Shaping a nanobody to a helical face of archaeal NusA

A surface that mixes oily side chains with polar and charged ones poses an awkward chemical problem. A binder must cover the oily parts without stranding polar groups that were well served by water. Here that surface belongs to the probable transcription termination protein NusA from Archaea, possibly just one domain of it, and the binder is a nanobody. Every structure and outcome below is computed, and nothing was measured.

Target sequence: MPTLSNEDLQAISLFGQMTGAHATDFLQSEDTVFFVVDKGEIGRAIGKQGANIERLRKAFGKPVELAETADSLDAFLRGIFLPAQIKDIKLMEKNGKKTVNVTVEGKDKGLAIGRGGARIKKARLLAKRQYDVEDVKIS

Starting nanobody: QVQLVESGGGLVQPRGSLRLSCAASGFTLKNNPMSWYRQAPGKEREMVSTISADGDYTNYSDSVKGRFTISRDNAKNTVYLHMNSLKPEDTAVYYCNAMRGGENPWGQGTQVTVSS

Co-folded model of the target and the binder:
């Protein structure tokens, strides 16, 4: 479980105020904001017809991506890659560095990568944040 | 080159009012939530208030709710803290900061002192 800074706590507080859902983590890149949401609450976080996601985008000034908490790295990544069909997820560790190979159905490889690589970038950032994973590869 | 400059502090009587300003350079405030923090001598820096990038959502610590109001003027690249009903325990150096990725330095802060 990552340590939450004061900035993280403020972001989580705004998230709750705006959506009624509980986030457990916050992360941002230059162009995207990420929230990890409690299990079962992602629908509330999205809101009717995405109303809450649009509200979040305006409030944070950037596109907002959501991920759901999970009981394992495997479950966490499967959730991120939906709706891509995952054949296998293998964790490999070499010299203390963790790498994950995600094997997808051939027809779903582009979906798993996402437009502009958005989905694989999300997976990499969040897996590093939540599970100390150095890289996520699609095969 | 990202810089935040706080101003508007001073010495004030209890129950008095002050308006703090935070001017940003090197980035535009309109894309970032902004927060005010304060640090009293010998204490950790604590959150005071946060405002969303669009200004529609605000949050306040319990100690300042109903007394302080955060606002922003994105055209002037500035955020404000309107402080009313000031108490001696509000004495601190006040800082603003952005929720942004990348470089995010603290400014020098502005001293607020509420006399007894």
């Amino acid at each position: 479980m990552p340590t939450l800074s004061n900035e993280d706590l403020q972001a989580i507080s705004l998230f709750g105020q705006m959506t009624g859902a509980h986030a457990t983590d916050f992360l941002q890149s230059e162009d995207t904001v990420f929230f990890v949401v409690d299990k079962g609450e992602i629908g509330r976080a999205i809101g009717k017809q995405g109303a809450n996601i649009e509200r979040l985008r305006k409030a944070f000034g950037k596109p907002v991506e959501l991920a759901e908490t999970a009981d394992s790295l495997d479950a966490f990544l499967r959730g991120i890659f939906l709706p891509a069909q995952i054949k296998d997820i293998k964790l490999m560790e070499k010299n203390g560095k963790k790498t994950v190979n995600v094997t997808v159905e051939g027809k779903d490889k582009g979906l798993a990568i996402g437009r502009g690589g958005a989905r694989i970038k999300k997976a990499r950032l969040l897996a590093k944040r939540q599970y100390d994973v150095e890289d996520v590869k699609i095969s | 080159q990202v810089q935040l400059v706080e101003s508007g502090g001073g010495l004030v009587q209890p129950r008095g009012s002050l308006r703090l300003s935070c001017a940003a350079s090197g980035f535009t405030l309109k894309n970032n939530p902004m927060s005010w923090y304060r640090q009293a001598p010998g204490k950790e820096r604590e959150m005071v208030s946060t405002i969303s990038a669009d200004g529609d959502y605000t949050n306040y610590s319990d100690s300042v709710k109903g007394r302080f109001t955060i606002s922003r003027d994105n055209a002037k690249n500035t955020v404000y803290l309107h402080m009313n009903s000031l108490k001696p325990e509000d004495t601190a150096v006040y800082y603003c900061n952005a929720m942004r990725g990348g470089e995010n330095p603290w400014g020098q802060g502005t001293q607020v002192t509420v006399s007894s």

Residues are numbered sequentially along each chain, without an antibody numbering scheme. The nanobody's binding loops, CDR1 to CDR3, face a largely helical site running from target N6 to M18 and from R55 to K62, with F26 to E30 alongside. A script chooses the edits, all on the nanobody, and each variant is compared with the incumbent, the best design so far.

What happens with T50I in CDR2 and A98E in CDR3?

Prediction: the modelled interface deteriorates sharply, and no reliable binding position emerges. T50 normally hydrogen-bonds to target Q10 and rests against L14, and isoleucine lacks the hydroxyl for that bond. Glutamate at 98 would bring negative charge near target E7. Either could be responsible.

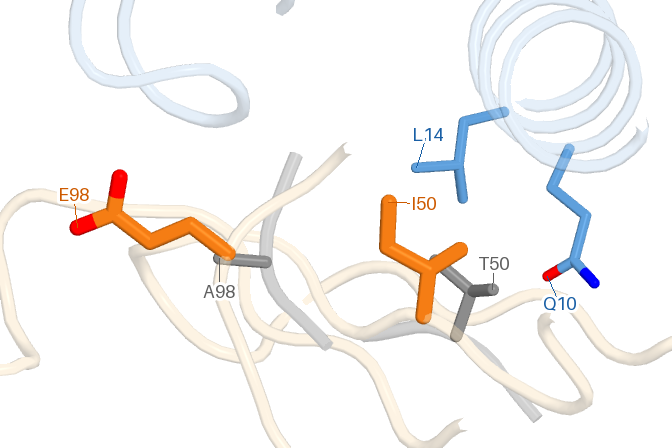
T50I and A98E near target Q10 and L14, with old side chains gray, new ones orange and target residues blue. These views use one predicted model apiece and draw its polar contacts as dashes; the text goes by what most predictions agree on, which may be fewer bonds.

How do R100K and G101A, both in CDR3, fare?

Prediction: computed binding goes up, making this variant the incumbent. Lysine, like arginine, only brushes target E7 and Q28. The visible change is at 101, where glycine grazes target Q28 and K62 but alanine settles against Q28 and S29. Its methyl group may add contact and steady the loop, though the edits are not separated.

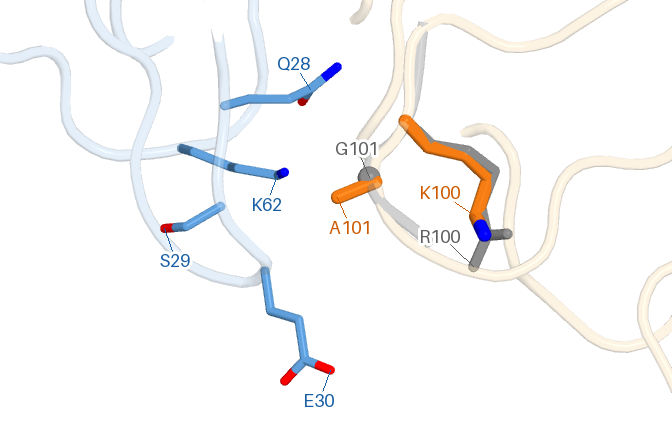
G101A and R100K with target Q28, S29, E30 and K62.

What about P33V in CDR1 with D56V in CDR2?

Prediction: the pair comes out ahead and is carried forward. Proline meets target F60, while valine also reaches L14, a natural match for a branched hydrocarbon. Position 56 has no lasting target contact before or after, so any contribution from it is probably indirect.

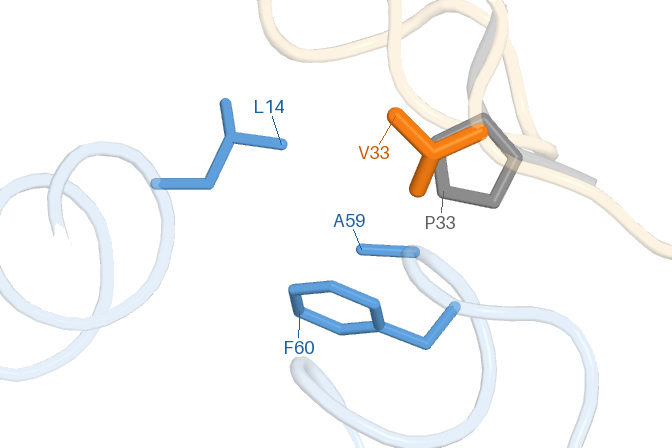
P33V beside target L14, A59 and F60.

What if V33P restores the proline while N59H alters CDR2?

Prediction: computed affinity falls, and the incumbent stays. Proline gives up target L14, and histidine only skims Q10 and S13 where asparagine hydrogen-bonds to S13. Binder Y57 also loses its hydrogen bond to target R55. This fits a preference for valine at 33 without isolating it.

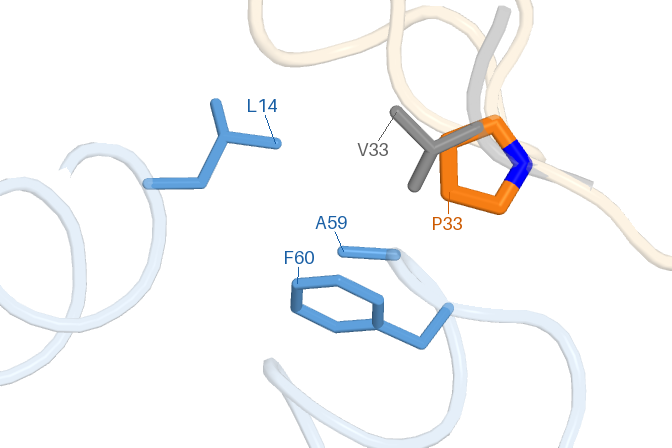
V33P beside target L14, A59 and F60.

How does Y57K in CDR2 do with A101S in CDR3?

Prediction: it finishes far behind, without a dependable pose. Besides bonding to target R55, Y57 lies against that residue, Q17 and M18. Lysine would replace the broad ring with a positive charge near arginine. Serine also adds polarity where the incumbent's A101 meets target Q28, S29 and E30.

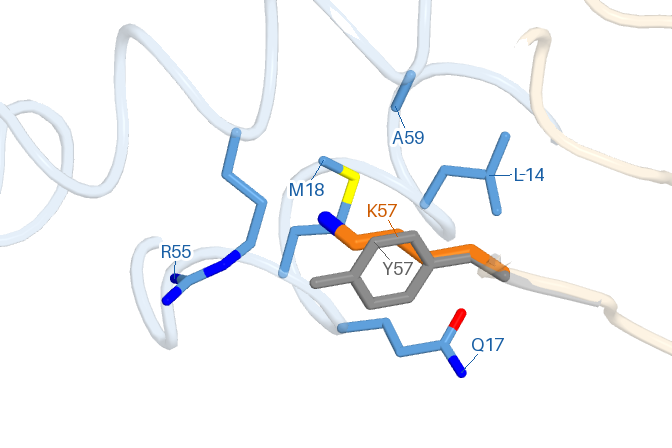
Y57K, laid onto the earlier design's pose, with target L14, Q17, M18, R55 and A59.

What do V33L and K100L do together?

Prediction: computed binding drops steeply. L33 still reaches target L14 and F60, but L100 lacks the incumbent's backbone hydrogen bond from K100 to target E7. Binder T50 loses its bond to Q10 and binder M99 leaves F60, while framework Y37 gains contact with E7. The scattered changes suggest that the nanobody sits differently.

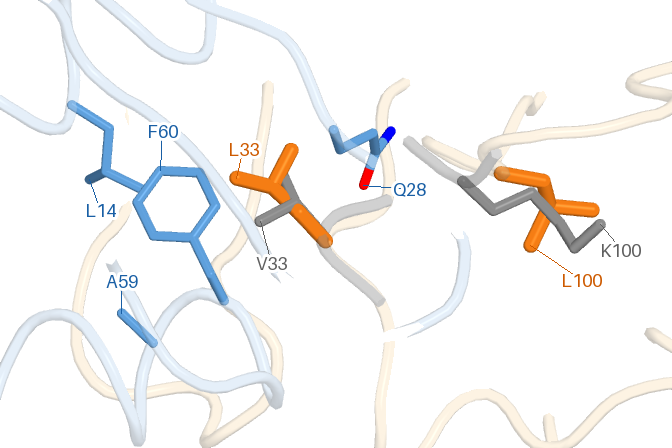
V33L and K100L with target L14, Q28, A59 and F60.

Where do N31S in CDR1 and K100V lead?

Prediction: the modelled interface deteriorates. Serine, like asparagine, hardly reaches target F60 and G61. V100 merely grazes Q28, without the backbone bond to E7, and binder M99 loses target Q10. A backbone bond gained between binder T58 and target Q17 apparently does not compensate.

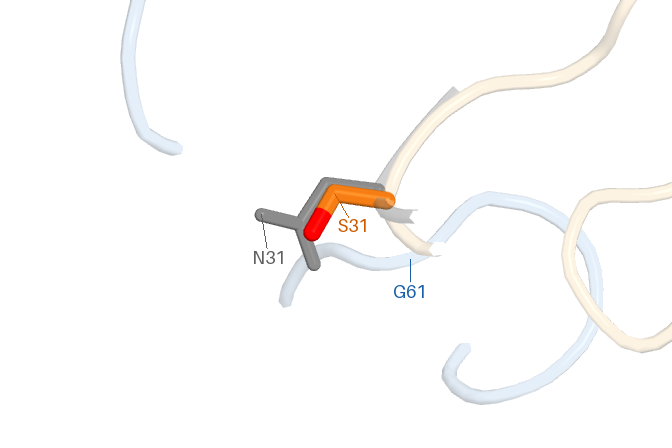
N31S near target G61.

What comes of S52D and Y57Q, both in CDR2?

Prediction: a large fall in expected affinity, with no trustworthy pose. S52 sits against target A59, where a larger, charged aspartate may be hard to accommodate. Glutamine at 57 can form hydrogen bonds but offers no ring to cover target M18 and R55.

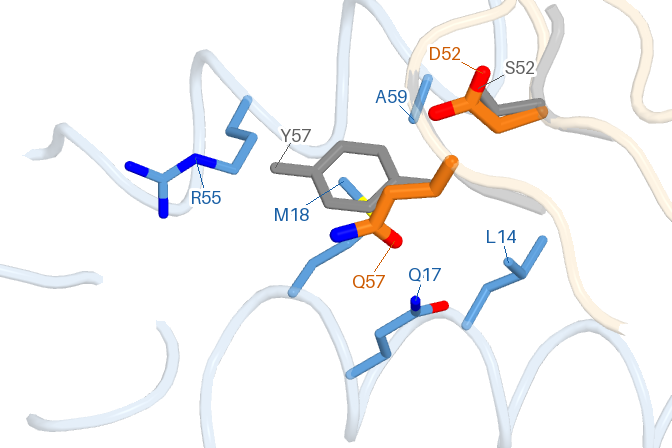
Y57Q and S52D, laid onto the earlier design's pose, with target L14, Q17, M18, R55 and A59.

How does N31I combine with K100M?

Prediction: this variant comes out behind. I31 stays at the fringe of target F60 and G61. M100 keeps the backbone bond to E7, and binder N104 adds another hydrogen bond to it, but M99 loses target Q10. The backbone bond is evidently not enough, and a positive charge near acidic E7 may matter too.

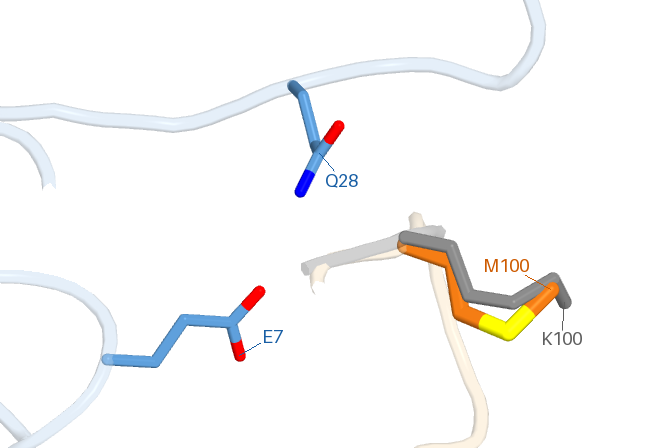
K100M with target E7 and Q28.

What follows from A53F in CDR2 and A98V in CDR3?

Prediction: the pair is expected to diminish binding greatly, and the model cannot place it with confidence. A53 shares a backbone-to-backbone hydrogen bond with target A59, a close approach that a phenyl ring could obstruct. Valine also adds bulk where A98 just reaches target E7.

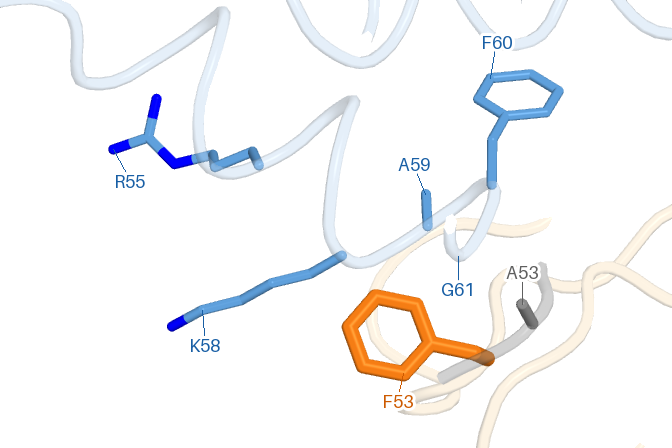
A53F with target R55, K58, A59, F60 and G61.

What about D54E and T58F in CDR2?

Prediction: computed binding goes down a long way. D54 rests against target K58, an apt pairing of opposite charges, whereas the longer glutamate meets A59 instead. Position 58 goes from grazing target Q17 to a backbone bond with it, and binder A53 gains contact with A59. The contacts do not readily explain so large a loss.

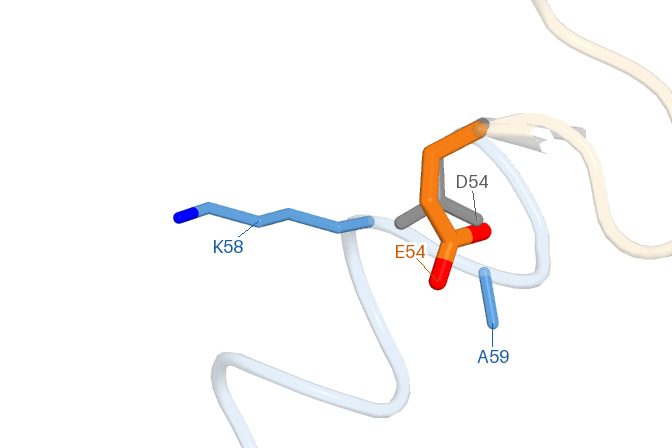
D54E beside target K58 and A59.

How does N59Y fare alongside K100L?

Prediction: the variant lands far behind, with its placement uncertain. Both edits alter hydrogen-bonding positions, N59 to target S13 and the K100 backbone to E7. Tyrosine may be too long for the first site, but K100L also appears in an earlier steep decline.

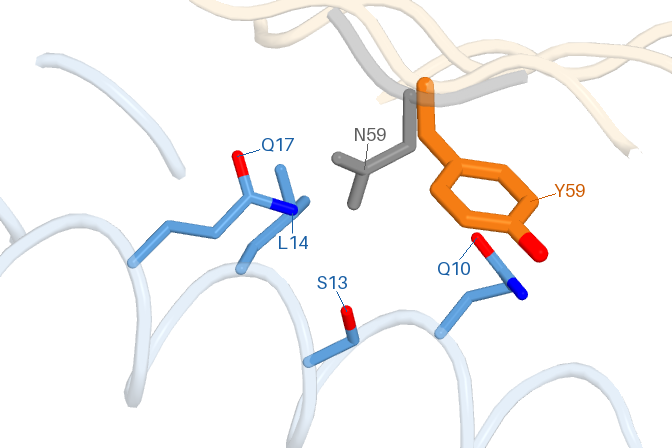
N59Y with target Q10, S13, L14 and Q17.

What happens with T58A in CDR2 and M99L in CDR3?

Prediction: expected affinity falls. Position 58 only brushes target Q17 either way. M99 lies among target E7, Q10, A11, F26 and F60, and leucine keeps all but Q10. Methionine's longer, unbranched chain may fit this hollow more fully.

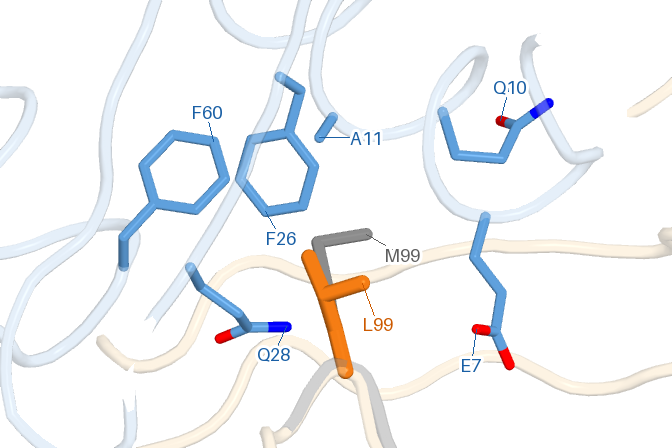
M99L among target E7, Q10, A11, F26, Q28 and F60.

What do D54N and N59G do to the complex?

Prediction: the modelled interface deteriorates badly. Neutral N54 only skims target K58 and A59, and glycine has no side chain to bond with S13. The T50 bond and M99 contact with target Q10 also vanish, suggesting that the loosening spreads.

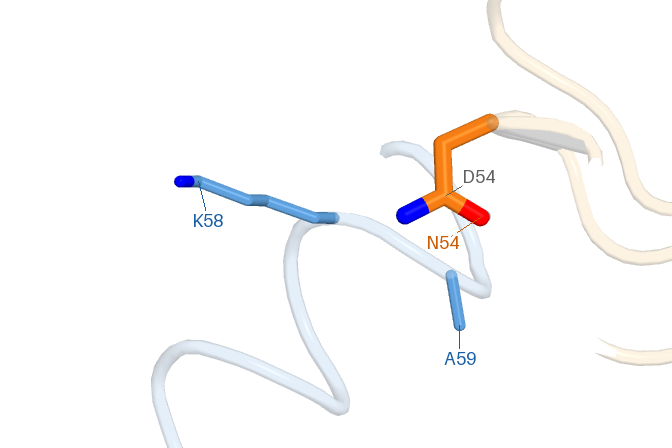
D54N beside target K58 and A59.

How do A53D and Y57F work out?

Prediction: computed binding is much weaker. D53 keeps the backbone bond to target A59 and adds contact with G61. F57 still covers M18 and R55 but loses Q17 and, lacking a hydroxyl, the bond to R55. The ring alone may not suffice, although the new charge at 53 could also be costly.

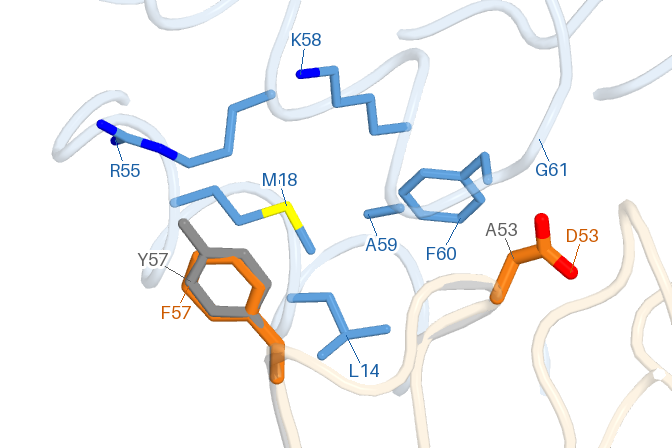
Y57F and A53D with target L14, M18, R55, K58, A59, F60 and G61.

What if Y57L is paired with K100S?

Prediction: modelled affinity falls sharply. Of tyrosine's partners, leucine retains only target M18. The backbone at 100 bonds to target Q28 instead of E7, and binder N59 gains a bond to Q17. These seem poor substitutes for the lost contacts.

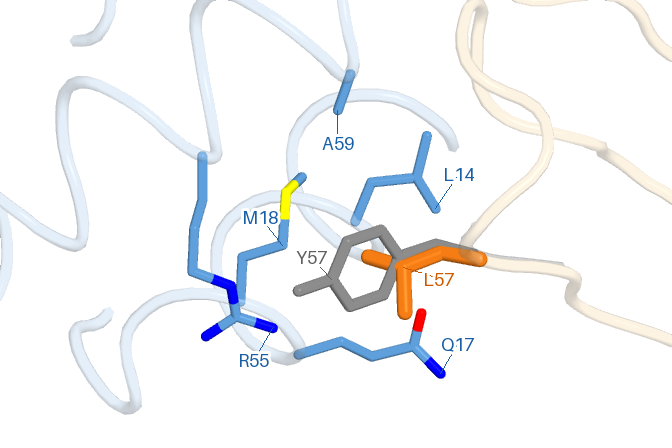
Y57L with target L14, Q17, M18, R55 and A59.

Where do D54V and A98V leave the design?

Prediction: far behind, with no convincing pose. Valine removes the negative charge beside target K58 and enlarges position 98 near E7. Every variant that changes A98 lacks a reliable pose, hinting at limited room, but each carries another edit.

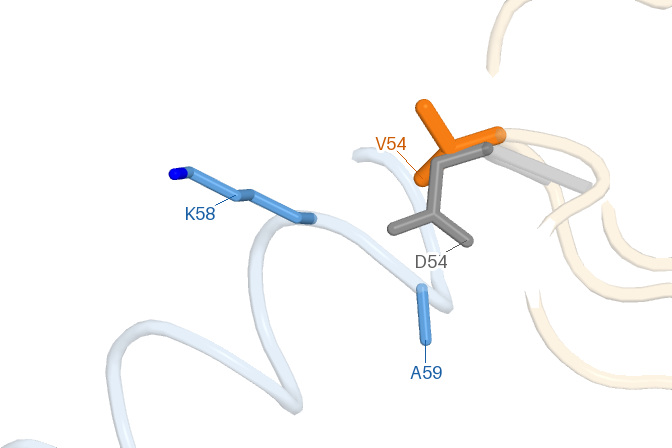
D54V beside target K58 and A59.

What results from N31T and A101G?

Prediction: computed binding goes down. T31 gains a backbone hydrogen bond to target K62, and binder N32 bonds to K62 as well. Glycine, however, only grazes Q28, S29 and E30, where alanine sits snugly. This again suggests that the methyl group is useful.

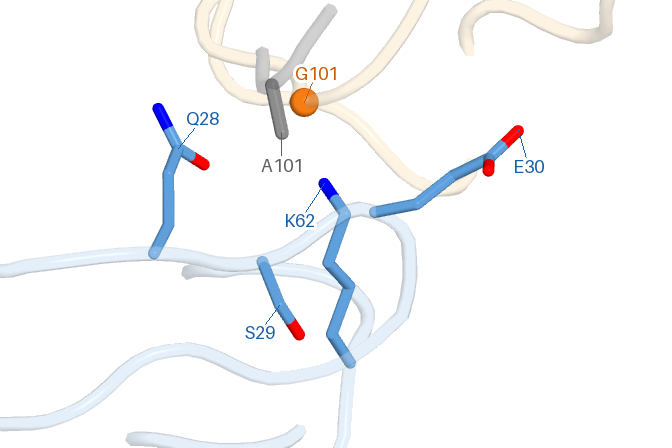
A101G with target Q28, S29, E30 and K62.

The best design overall carries P33V, D56V, R100K and G101A. It is predicted to bind far better than the starting nanobody, and its interface is modelled with confidence.

Final nanobody: QVQLVESGGGLVQPRGSLRLSCAASGFTLKNNVMSWYRQAPGKEREMVSTISADGVYTNYSDSVKGRFTISRDNAKNTVYLHMNSLKPEDTAVYYCNAMKAGENPWGQGTQVTVSS

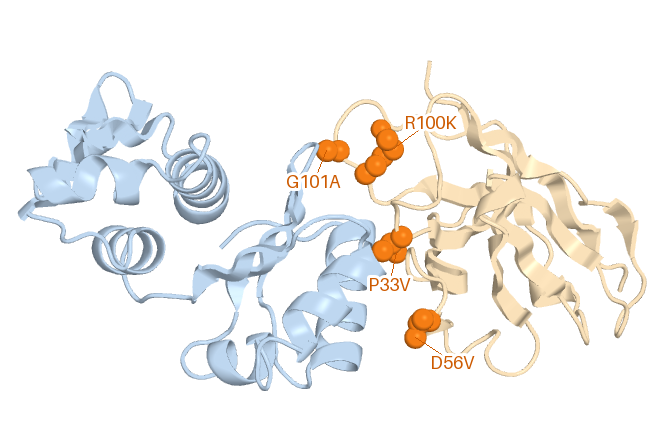
The whole final complex, with the target pale blue, the binder pale orange and side chains that differ from the start as orange spheres.

Because the edits come in pairs, what this target wants is an inference. The predictions favor fitted hydrophobic side chains, with valine at binder 33 against target L14 and F60, methionine at 99 reaching A11, F26 and F60, and alanine at 101 against Q28 to E30. Framework M47, never varied, rests against target Q10.

Around these, they favor precise polar partners. Binder Y57 supplies both a ring and a hydroxyl for the target's Q17, M18 and R55 patch. T50 bonds to target Q10, N59 bonds to S13, D54 faces K58, and K100 sits with its backbone bonded to E7. The predictions argue against bulk or charge at binder 52, 53 and 98, against replacing Y57 or the lysine's charge at 100, and against trading these contacts for new hydrogen bonds elsewhere.